Mutations in a minibinder against a lipocalin-like protein

The target is a lipocalin-like domain-containing protein from Flavobacteriaceae.

Target sequence: MKKFTILFLSLSISLFSCSNDSDNNISADIVGTWIGVDVNYTGSTTTKFQGENVTANFIGEAYDVDYTLTFLENPNTFVSDGSYNIELTTTIDGQTQVDNSENLEFLSGGSWIKVGNQLSVVEDGETIILTIKELTETSMTLTAVEVEEIIDQGIAFSSTVNIVVTYIRQ

Starting binder sequence: RLRRRLFRLFQDFKSLFSDNGTISRKSFIIIAIAVALLFLLSAAADDDDDDDDDEDEFFDRFFDILESFLDKLKKENQ

Here is the predicted structure of the unmutated complex.
């Protein structure tokens, strides 16, 4: 009998507790329409091979960014429209590989709650915790950390992905 | 042999980019992890052709996991 188990661990909350006092950076209303400017992914994946941990690092850099993100209130909903492309660069021990992915979305739509610099969104039944690094009358920066752990057939992988997304107000 | 199997998996993952209408953030993260794992496997495969049954069994399990990722991505892109 074969047991096939994929465990996707969908998240730890990473709080920048030192940034809870950034009143100068969070000075405007999030409600309205925001034009996407950039999306950056940085991350690593580690597994054990022959008793040794091996790690690949990757960077995703967006191009042809053409999307909007709209926040409404009463009720608190959001919707995004459009897409971006990304160039994925993967590195292990100085060796690199570049791949492209097209027609991506960062968020699609759902509900939101903002408490201080924490923006919690619910999308397709999944809660995503974002940190607001900057929110002014003209610009917004969101960050997220995604942690993935996969254990299957006696093999374990762990990955951490940091995401930075920037916007300007329409 | 490992390189041929790796090449086939790379081709399967690349086809997802051309068949997809919209790629969600979650699907892209899975793709990035899968690419990283395939790259790790390629680096490890360069180091050996003379190892025994234990290494072959590890690569077989590893490939099964990667194929499972591909199946999940295909379902999410439907």
């Amino acid at each position: 009998m074969k047991k096939f188990t994929i465990l996707f661990l969908s998240l730890s909350i990473s709080l920048f507790s030192c940034s809870n006092d950034s009143d100068n950076n969070i000075s405007a209303d999030i409600v309205g329409t925001w034009i996407g400017v950039d999306v950056n992914y940085t991350g690593s994946t580690t597994t054990k091979f022959q008793g040794e941990n091996v790690t690949a690092n990757f960077i995703g850099e967006a191009y042809d960014v053409d999307y909007t993100l709209t926040f409404l209130e009463n009720p608190n909903t959001f919707v995004s429209d459009g897409s971006y492309n990304i160039e994925l660069t993967t590195t292990i021990d100085g060796q690199t590989q570049v791949d492209n992915s097209e027609n991506l979305e960062f968020l699609s739509g759902g509900s939101w709650i903002k408490v201080g610099n924490q923006l919690s969104v619910v999308e397709d039944g999944e809660t995503i915790i974002l940190t607001i690094k900057e929110l002014t009358e003209t610009s917004m920066t969101l960050t997220a950390v995604e942690v993935e752990e996969i254990i299957d057939q006696g093999i374990a992988f762990s990955s951490t992905v940091n995401i930075v997304v920037t916007y300007i107000r329409q | 042999r490992l390189r041929r199997r790796l090449f086939r998996l790379f081709q399967d993952f690349k086809s997802l980019f051309s068949d997809n209408g919209t790629i969600s953030r979650k699907s892209f993260i899975i793709i990035a992890i899968a690419v990283a794992l395939l790259f790790l496997l390629s680096a490890a495969a360069d180091d050996d052709d003379d190892d025994d049954d234990d290494e072959d069994e590890f690569f077989d399990r590893f490939f099964d996991i990667l194929e499972s990722f591909l199946d999940k991505l295909k379902k999410e892109n439907q």

All structures and effects on binding described here are predicted by computation, and none has been measured in a laboratory.

The first candidate carries A36S, in the binder's second helix, and the modelled interaction stays about the same. Ala36 only grazes target Thr45, Ala56, Phe58 and Thr90, whereas serine settles against Thr45. The site appears to accept a hydroxyl group without rewarding it, and the starting design remains the running best.

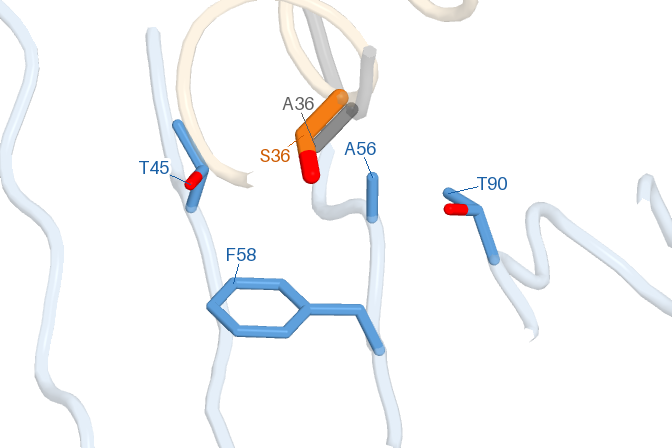
A36S near target Thr45, Ala56, Phe58 and Thr90, with the old side chain in gray, the new one in orange and target residues in blue. In every panel, a dashed line is a polar contact in that particular model; the text goes by what most predictions agree on, which may be fewer bonds.

Combining K14L in the first helix with S24A in the following loop makes the modelled interaction much weaker. Binder Lys14 and Ser24 only brush target Asp99 and Glu105, respectively, yet the mutated binder cannot be placed reliably on the target. Such light contacts do not explain the loss, and both mutations are dropped.

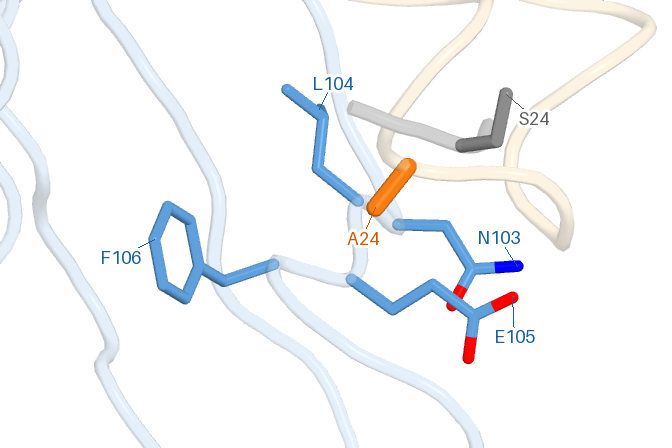
S24A laid onto the earlier design's pose, beside target Asn103, Leu104, Glu105 and Phe106.

With I29R in the second helix and I65K in the third, the modelled interaction weakens sharply. Binder Ile29 lies against target Tyr41, Glu146 and Val161, and Ile65 against target Asp152, Ile155 and Phe157. The candidate has no dependable bound arrangement and is discarded. Burying charges in these partly nonpolar patches may be costly, although neither mutation is tested alone.

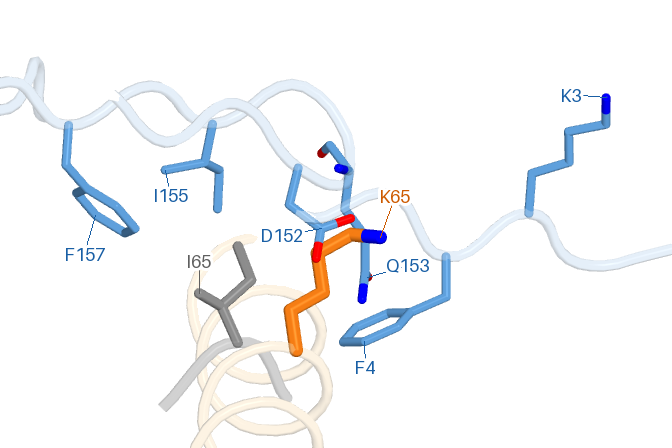
I65K superimposed on the earlier design's pose, with target residues including Asp152, Ile155 and Phe157.

R61Y and S68A, both in the third helix, leave the modelled interaction essentially unchanged. Where Arg61 touches target Gln153, tyrosine lies along Thr47, Lys48, Phe49 and Ile155, hydrogen bonding to Thr47 and the backbones of Lys48 and Ala156. Binder residue 68 moves from target Phe4 to Ile150. The whole binder also shifts, and its Phe58 and Phe62 lose target Ile155, so gains and losses may cancel. The pair is not kept.

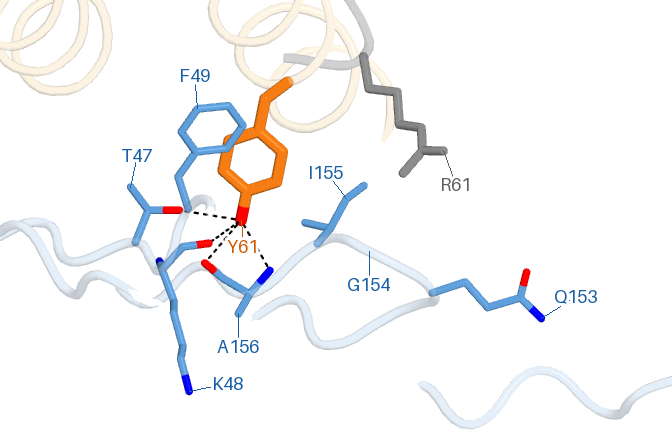
R61Y among target residues including Thr47, Lys48, Phe49, Gln153, Ile155 and Ala156.

S68K alone makes no appreciable difference to the modelled interaction. The serine's contact with target Phe4 gives way to a salt bridge between lysine and target Asp152. An ion pair may barely repay the cost of drawing its partners out of water, which could explain why the starting design stays the running best.

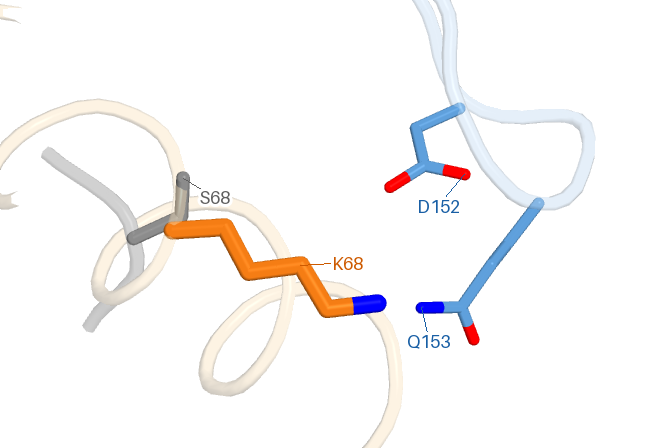
S68K near target Asp152 and Gln153, with the old binder laid onto the new pose.

The next candidate joins I23G in the loop to V35R in the second helix, and the modelled interaction gets weaker. Binder Ile23 forms backbone hydrogen bonds with target Asn103 and Glu105 and rests on Leu104, while binder Val35 meets target Leu88. After mutation the binder's placement is uncertain. Glycine could loosen the loop, or arginine could suit its nonpolar neighbour poorly, and neither goes forward.

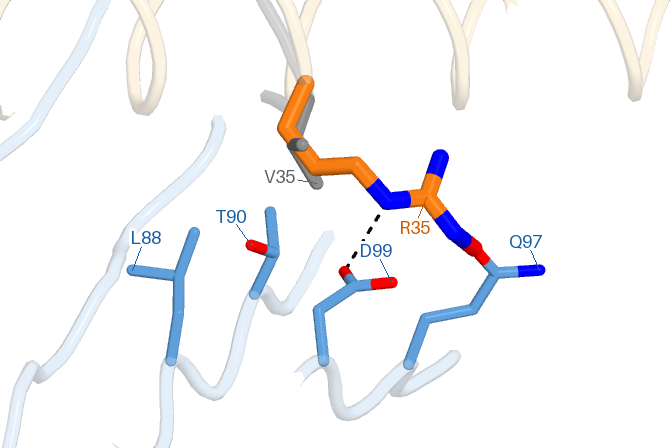
V35R beside target Leu88, Thr90, Gln97 and Asp99.

I33K, in the second helix, makes the modelled interaction stronger. Ile33 sits against target Glu148 and Ser159, presenting hydrocarbon to a charged, polar spot. Lysine keeps the Ser159 contact and forms a salt bridge with Glu148, a chemical match that probably accounts for the gain, though several contacts elsewhere also rearrange. This candidate becomes the running best.

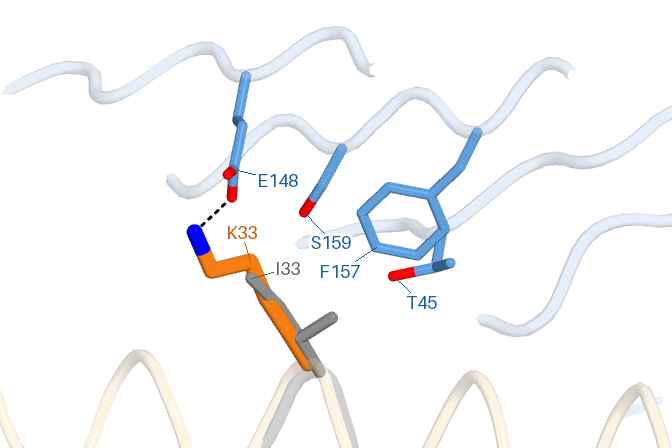
I33K with target Thr45, Glu148, Phe157 and Ser159.

When A32I is added next door, the modelled interaction strengthens. Binder Ala32 already touches target Phe58 and Leu88, and isoleucine retains both while reaching Tyr41. The larger branched side chain plausibly fills this hydrophobic patch more completely, even as binder Ile29 gives up its own contact with Tyr41. The running best now carries I33K and A32I.

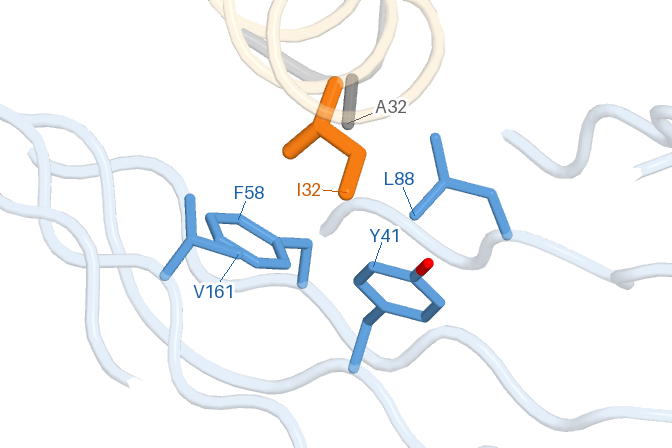
A32I with target Tyr41, Phe58, Leu88 and Val161.

F17M in the first helix and F39Y in the second together give a stronger modelled interaction. In the running best, Phe17 has no persistent target contact. Methionine lies against target Asp99 and Ser101, with backbone hydrogen bonds to Ser101 and Glu102. At binder position 39, tyrosine keeps the phenylalanine's contacts with target Thr90 and Gln97, gives up Ile92, Gln95 and Thr96, and hydrogen bonds to Asp99. Binder Lys14 also gains a salt bridge to Asp99. Closer attachment along this target strand is a likely cause, but the credit cannot be divided. Both mutations join the running best.

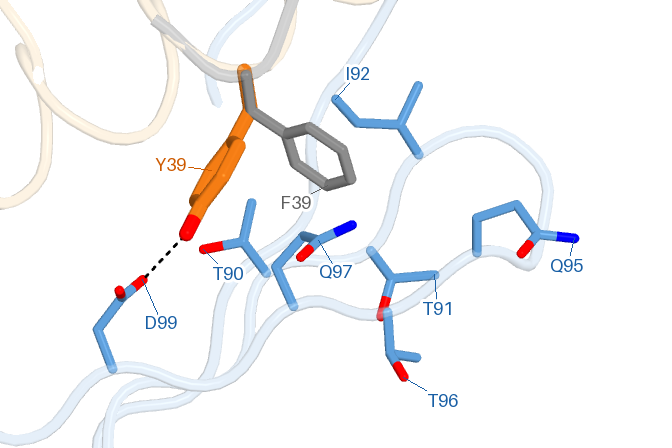
F39Y near target residues including Thr90, Ile92, Gln97 and Asp99.

Pairing N20D in the loop with S68K in the third helix weakens the modelled interaction greatly. Binder Asn20 makes a backbone hydrogen bond to target Asn103, whereas aspartate holds no lasting contact, and binder Met17 loses its links to target Ser101 and Glu102. Residue 68, previously free of steady contacts, bridges to target Asp152. Because S68K was neutral in the starting design, suspicion falls on N20D, perhaps through repulsion from this acidic stretch of target, but that mutation is not isolated. The pair is rejected.

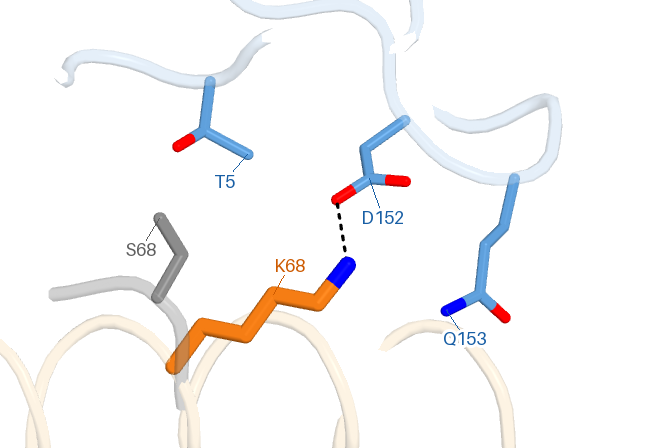
S68K with target Thr5, Asp152 and Gln153.

With L37F, in the second helix, the modelled interaction becomes weaker. Phenylalanine preserves the leucine's contact with target Phe157 and adds Thr47. However, binder Leu40 loses Thr47, and binder Met17 loses its backbone hydrogen bonds to target Ser101 and Glu102. The bulkier ring may disturb the seating of the binder, and leucine is retained.

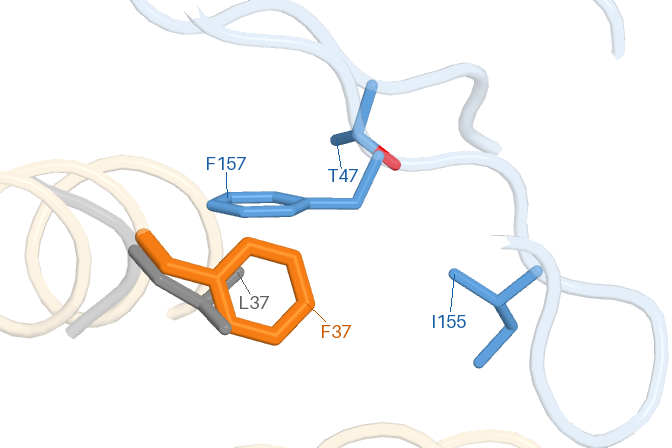
L37F beside target Thr47, Ile155 and Phe157.

A36S, now made in the current running best, leaves the modelled interaction about level. Alanine here rests on target Thr45, and serine adds a hydrogen bond to that contact, while binder Phe62 loses target Phe49. The new bond may merely replace one made with water, so alanine stays with no evident penalty.

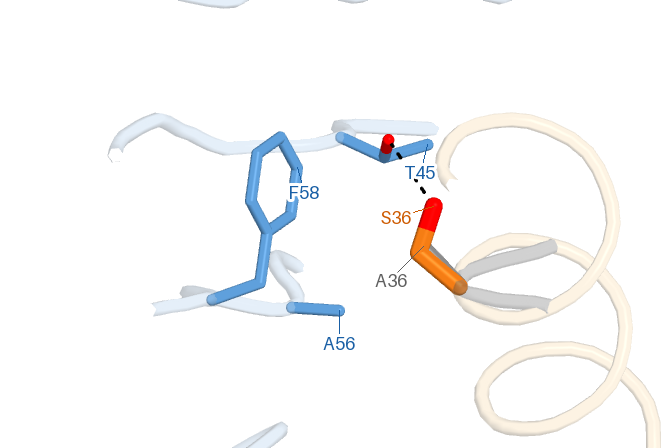
A36S with target Thr45, Ala56 and Phe58.

S18R, in the first helix, neither strengthens nor weakens the modelled interaction noticeably. Serine and arginine alike lack a steady partner on the target, which probably explains the indifference. Binder Met17 loses its backbone bond to target Glu102, and binder Ile32 its contact with target Val161, at no clear cost. The mutation is not adopted.

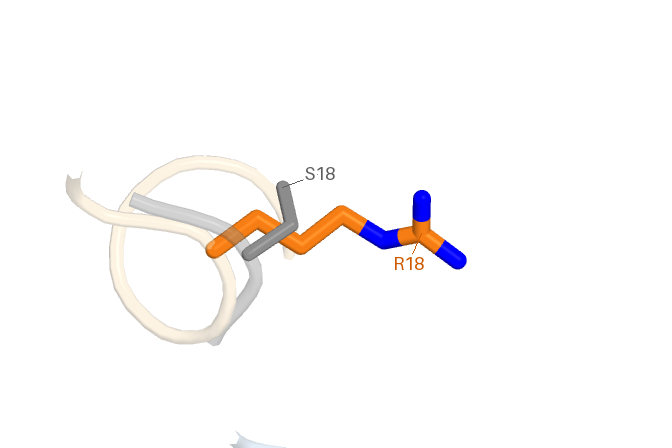
S18R, with no target residue close enough to be drawn.

After A44L, in the second helix, the modelled interaction is much as before. Alanine makes no regular contact, while leucine reaches target Phe49 and Val54. Meanwhile binder Phe62 loses Phe49, and binder Lys33 and Phe58 lose target Phe157 and Gly154, respectively. Packing seems to be redistributed more than increased, and the running best stands.

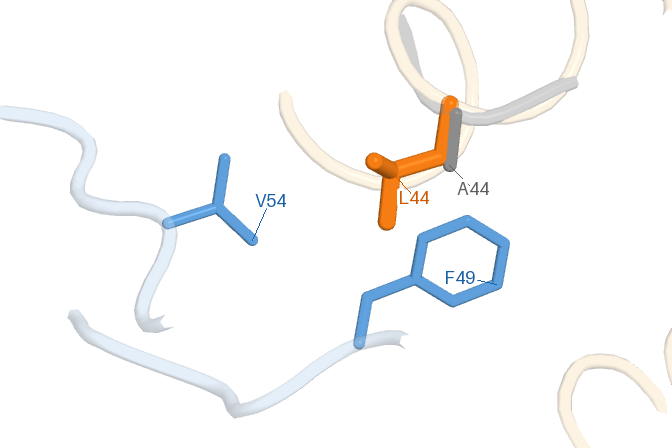
A44L next to target Phe49 and Val54.

E55A, in the third helix, has little effect on the modelled interaction. Glutamate only skims target Gln50, and alanine is similarly marginal beside Phe49 and Gln50. The backbone bond between binder Met17 and target Glu102 also drops out. The charge at this peripheral position appears unimportant, and the mutation is left behind.

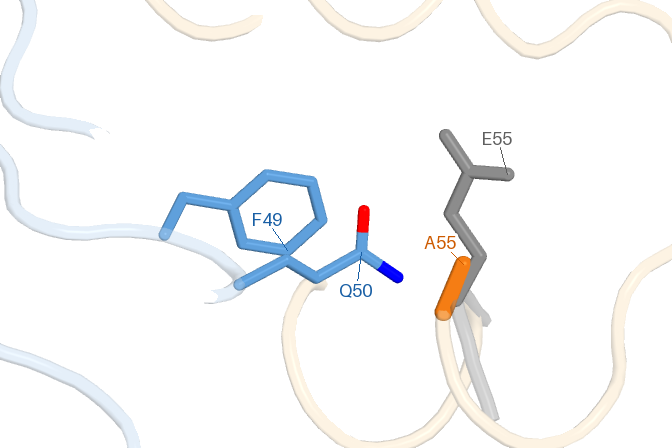
E55A near target Phe49 and Gln50.

A candidate bearing I23M in the loop and L37N in the second helix shows a far weaker modelled interaction. The original side chains lie on target Leu104 and Phe157, respectively, and no trustworthy bound structure emerges for their replacements. Asparagine may be too polar for the aromatic surface, or methionine may support the loop less well than branched isoleucine. The effects cannot be separated, and both mutations are set aside.

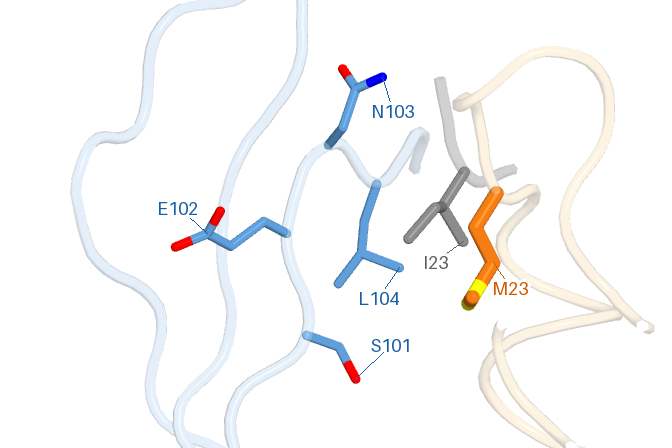
I23M beside target Ser101, Glu102, Asn103 and Leu104.

With F62M, in the third helix, the modelled interaction holds roughly steady. The ring's contacts with target Thr47, Phe49 and Ile155 are replaced by a methionine contact with Ala156. Some packing is lost elsewhere, while binder Arg61 gains a hydrogen bond to the backbone of target Asp152, which may compensate in part. Phenylalanine is kept.

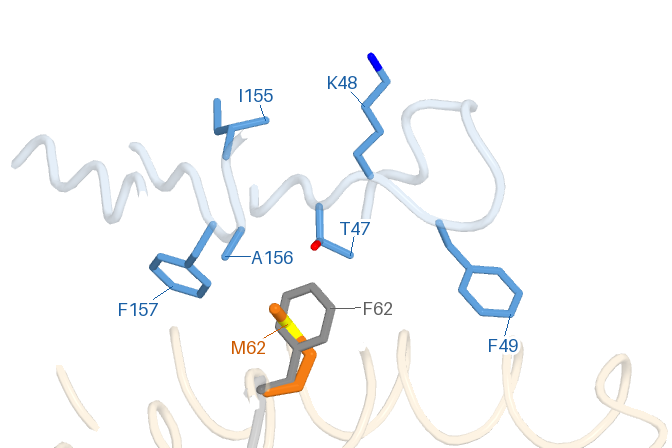
F62M among target residues including Thr47, Phe49, Ile155 and Ala156.

F58H, also in the binder's third helix, produces a modelled interaction of about the same strength. Histidine retains the phenylalanine's contacts with target Phe49, Gln50 and Ile155 but loses Gly154, and binder Met17 loses its backbone bonds to target Ser101 and Glu102. A smaller, more polar ring seems adequate here, but it does not displace the running best.

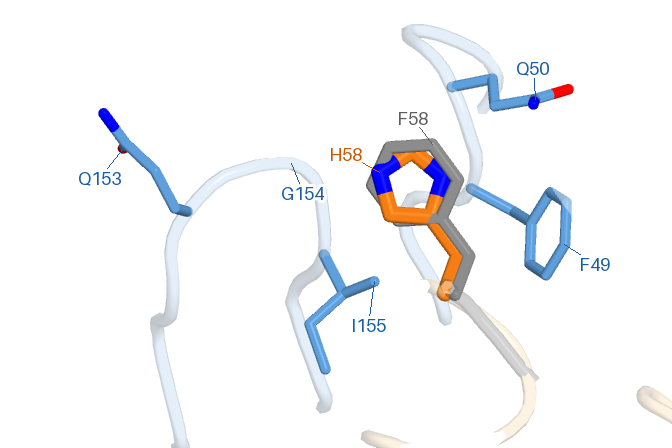
F58H with target Phe49, Gln50, Gln153, Gly154 and Ile155.

The best design overall carries F17M, A32I, I33K and F39Y. Its modelled interaction is much stronger than that of the starting design, and its interface is predicted with confidence.

Final binder sequence: RLRRRLFRLFQDFKSLMSDNGTISRKSFIIIIKAVALLYLLSAAADDDDDDDDDEDEFFDRFFDILESFLDKLKKENQ

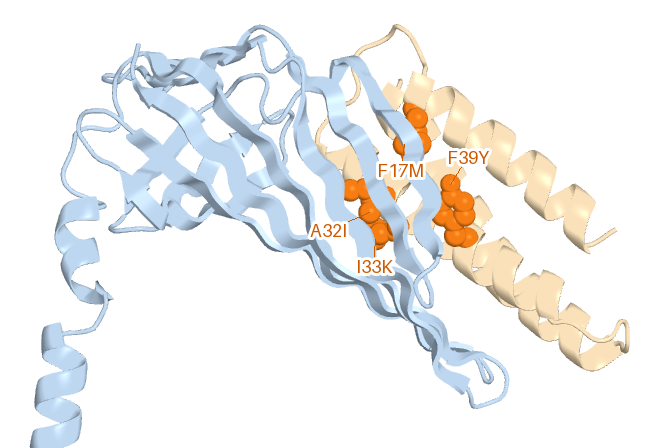
The whole final complex, with the target in pale blue, the binder in pale orange and the side chains that differ from the start as orange spheres.

Against this target, the predictions favor a second helix that lays nonpolar side chains across the target's strands. Binder Phe28 and Ile32 cover the patch around target Tyr41, with isoleucine preferred to alanine at 32. Binder Ile29 meets target Val161 and Ile163, Leu37 meets target Phe157, and Leu40 lies among target Thr45, Val54 and Ile92. Where the helix faces acidic residues, a complementary group is favored: lysine at 33 for target Glu148 and, in combination with Met17, tyrosine at 39 for target Asp99.

The favored design also follows the target from Asp99 to Glu105, using a salt bridge from binder Lys14 and backbone hydrogen bonds from Met17, Asn20, Gly21, Ile23 and Arg25. The third helix covers target Phe49 and Ile155 with aromatic rings but appears more tolerant, since candidates confined to binder positions 55, 58, 61, 62 and 68 change the predicted strength little.

The predictions argue against phenylalanine at binder position 37. They also counsel caution, on the evidence of paired mutations only, about placing charged or polar groups at 29, 35, 37 or 65, and about altering Lys14 or loop residues 20, 23 and 24. An extra hydrogen bond, salt bridge or nonpolar contact is often not enough. The predicted gains come where side chains match their neighbours in size and chemistry while the binder keeps its central packing and its backbone pairing with the target.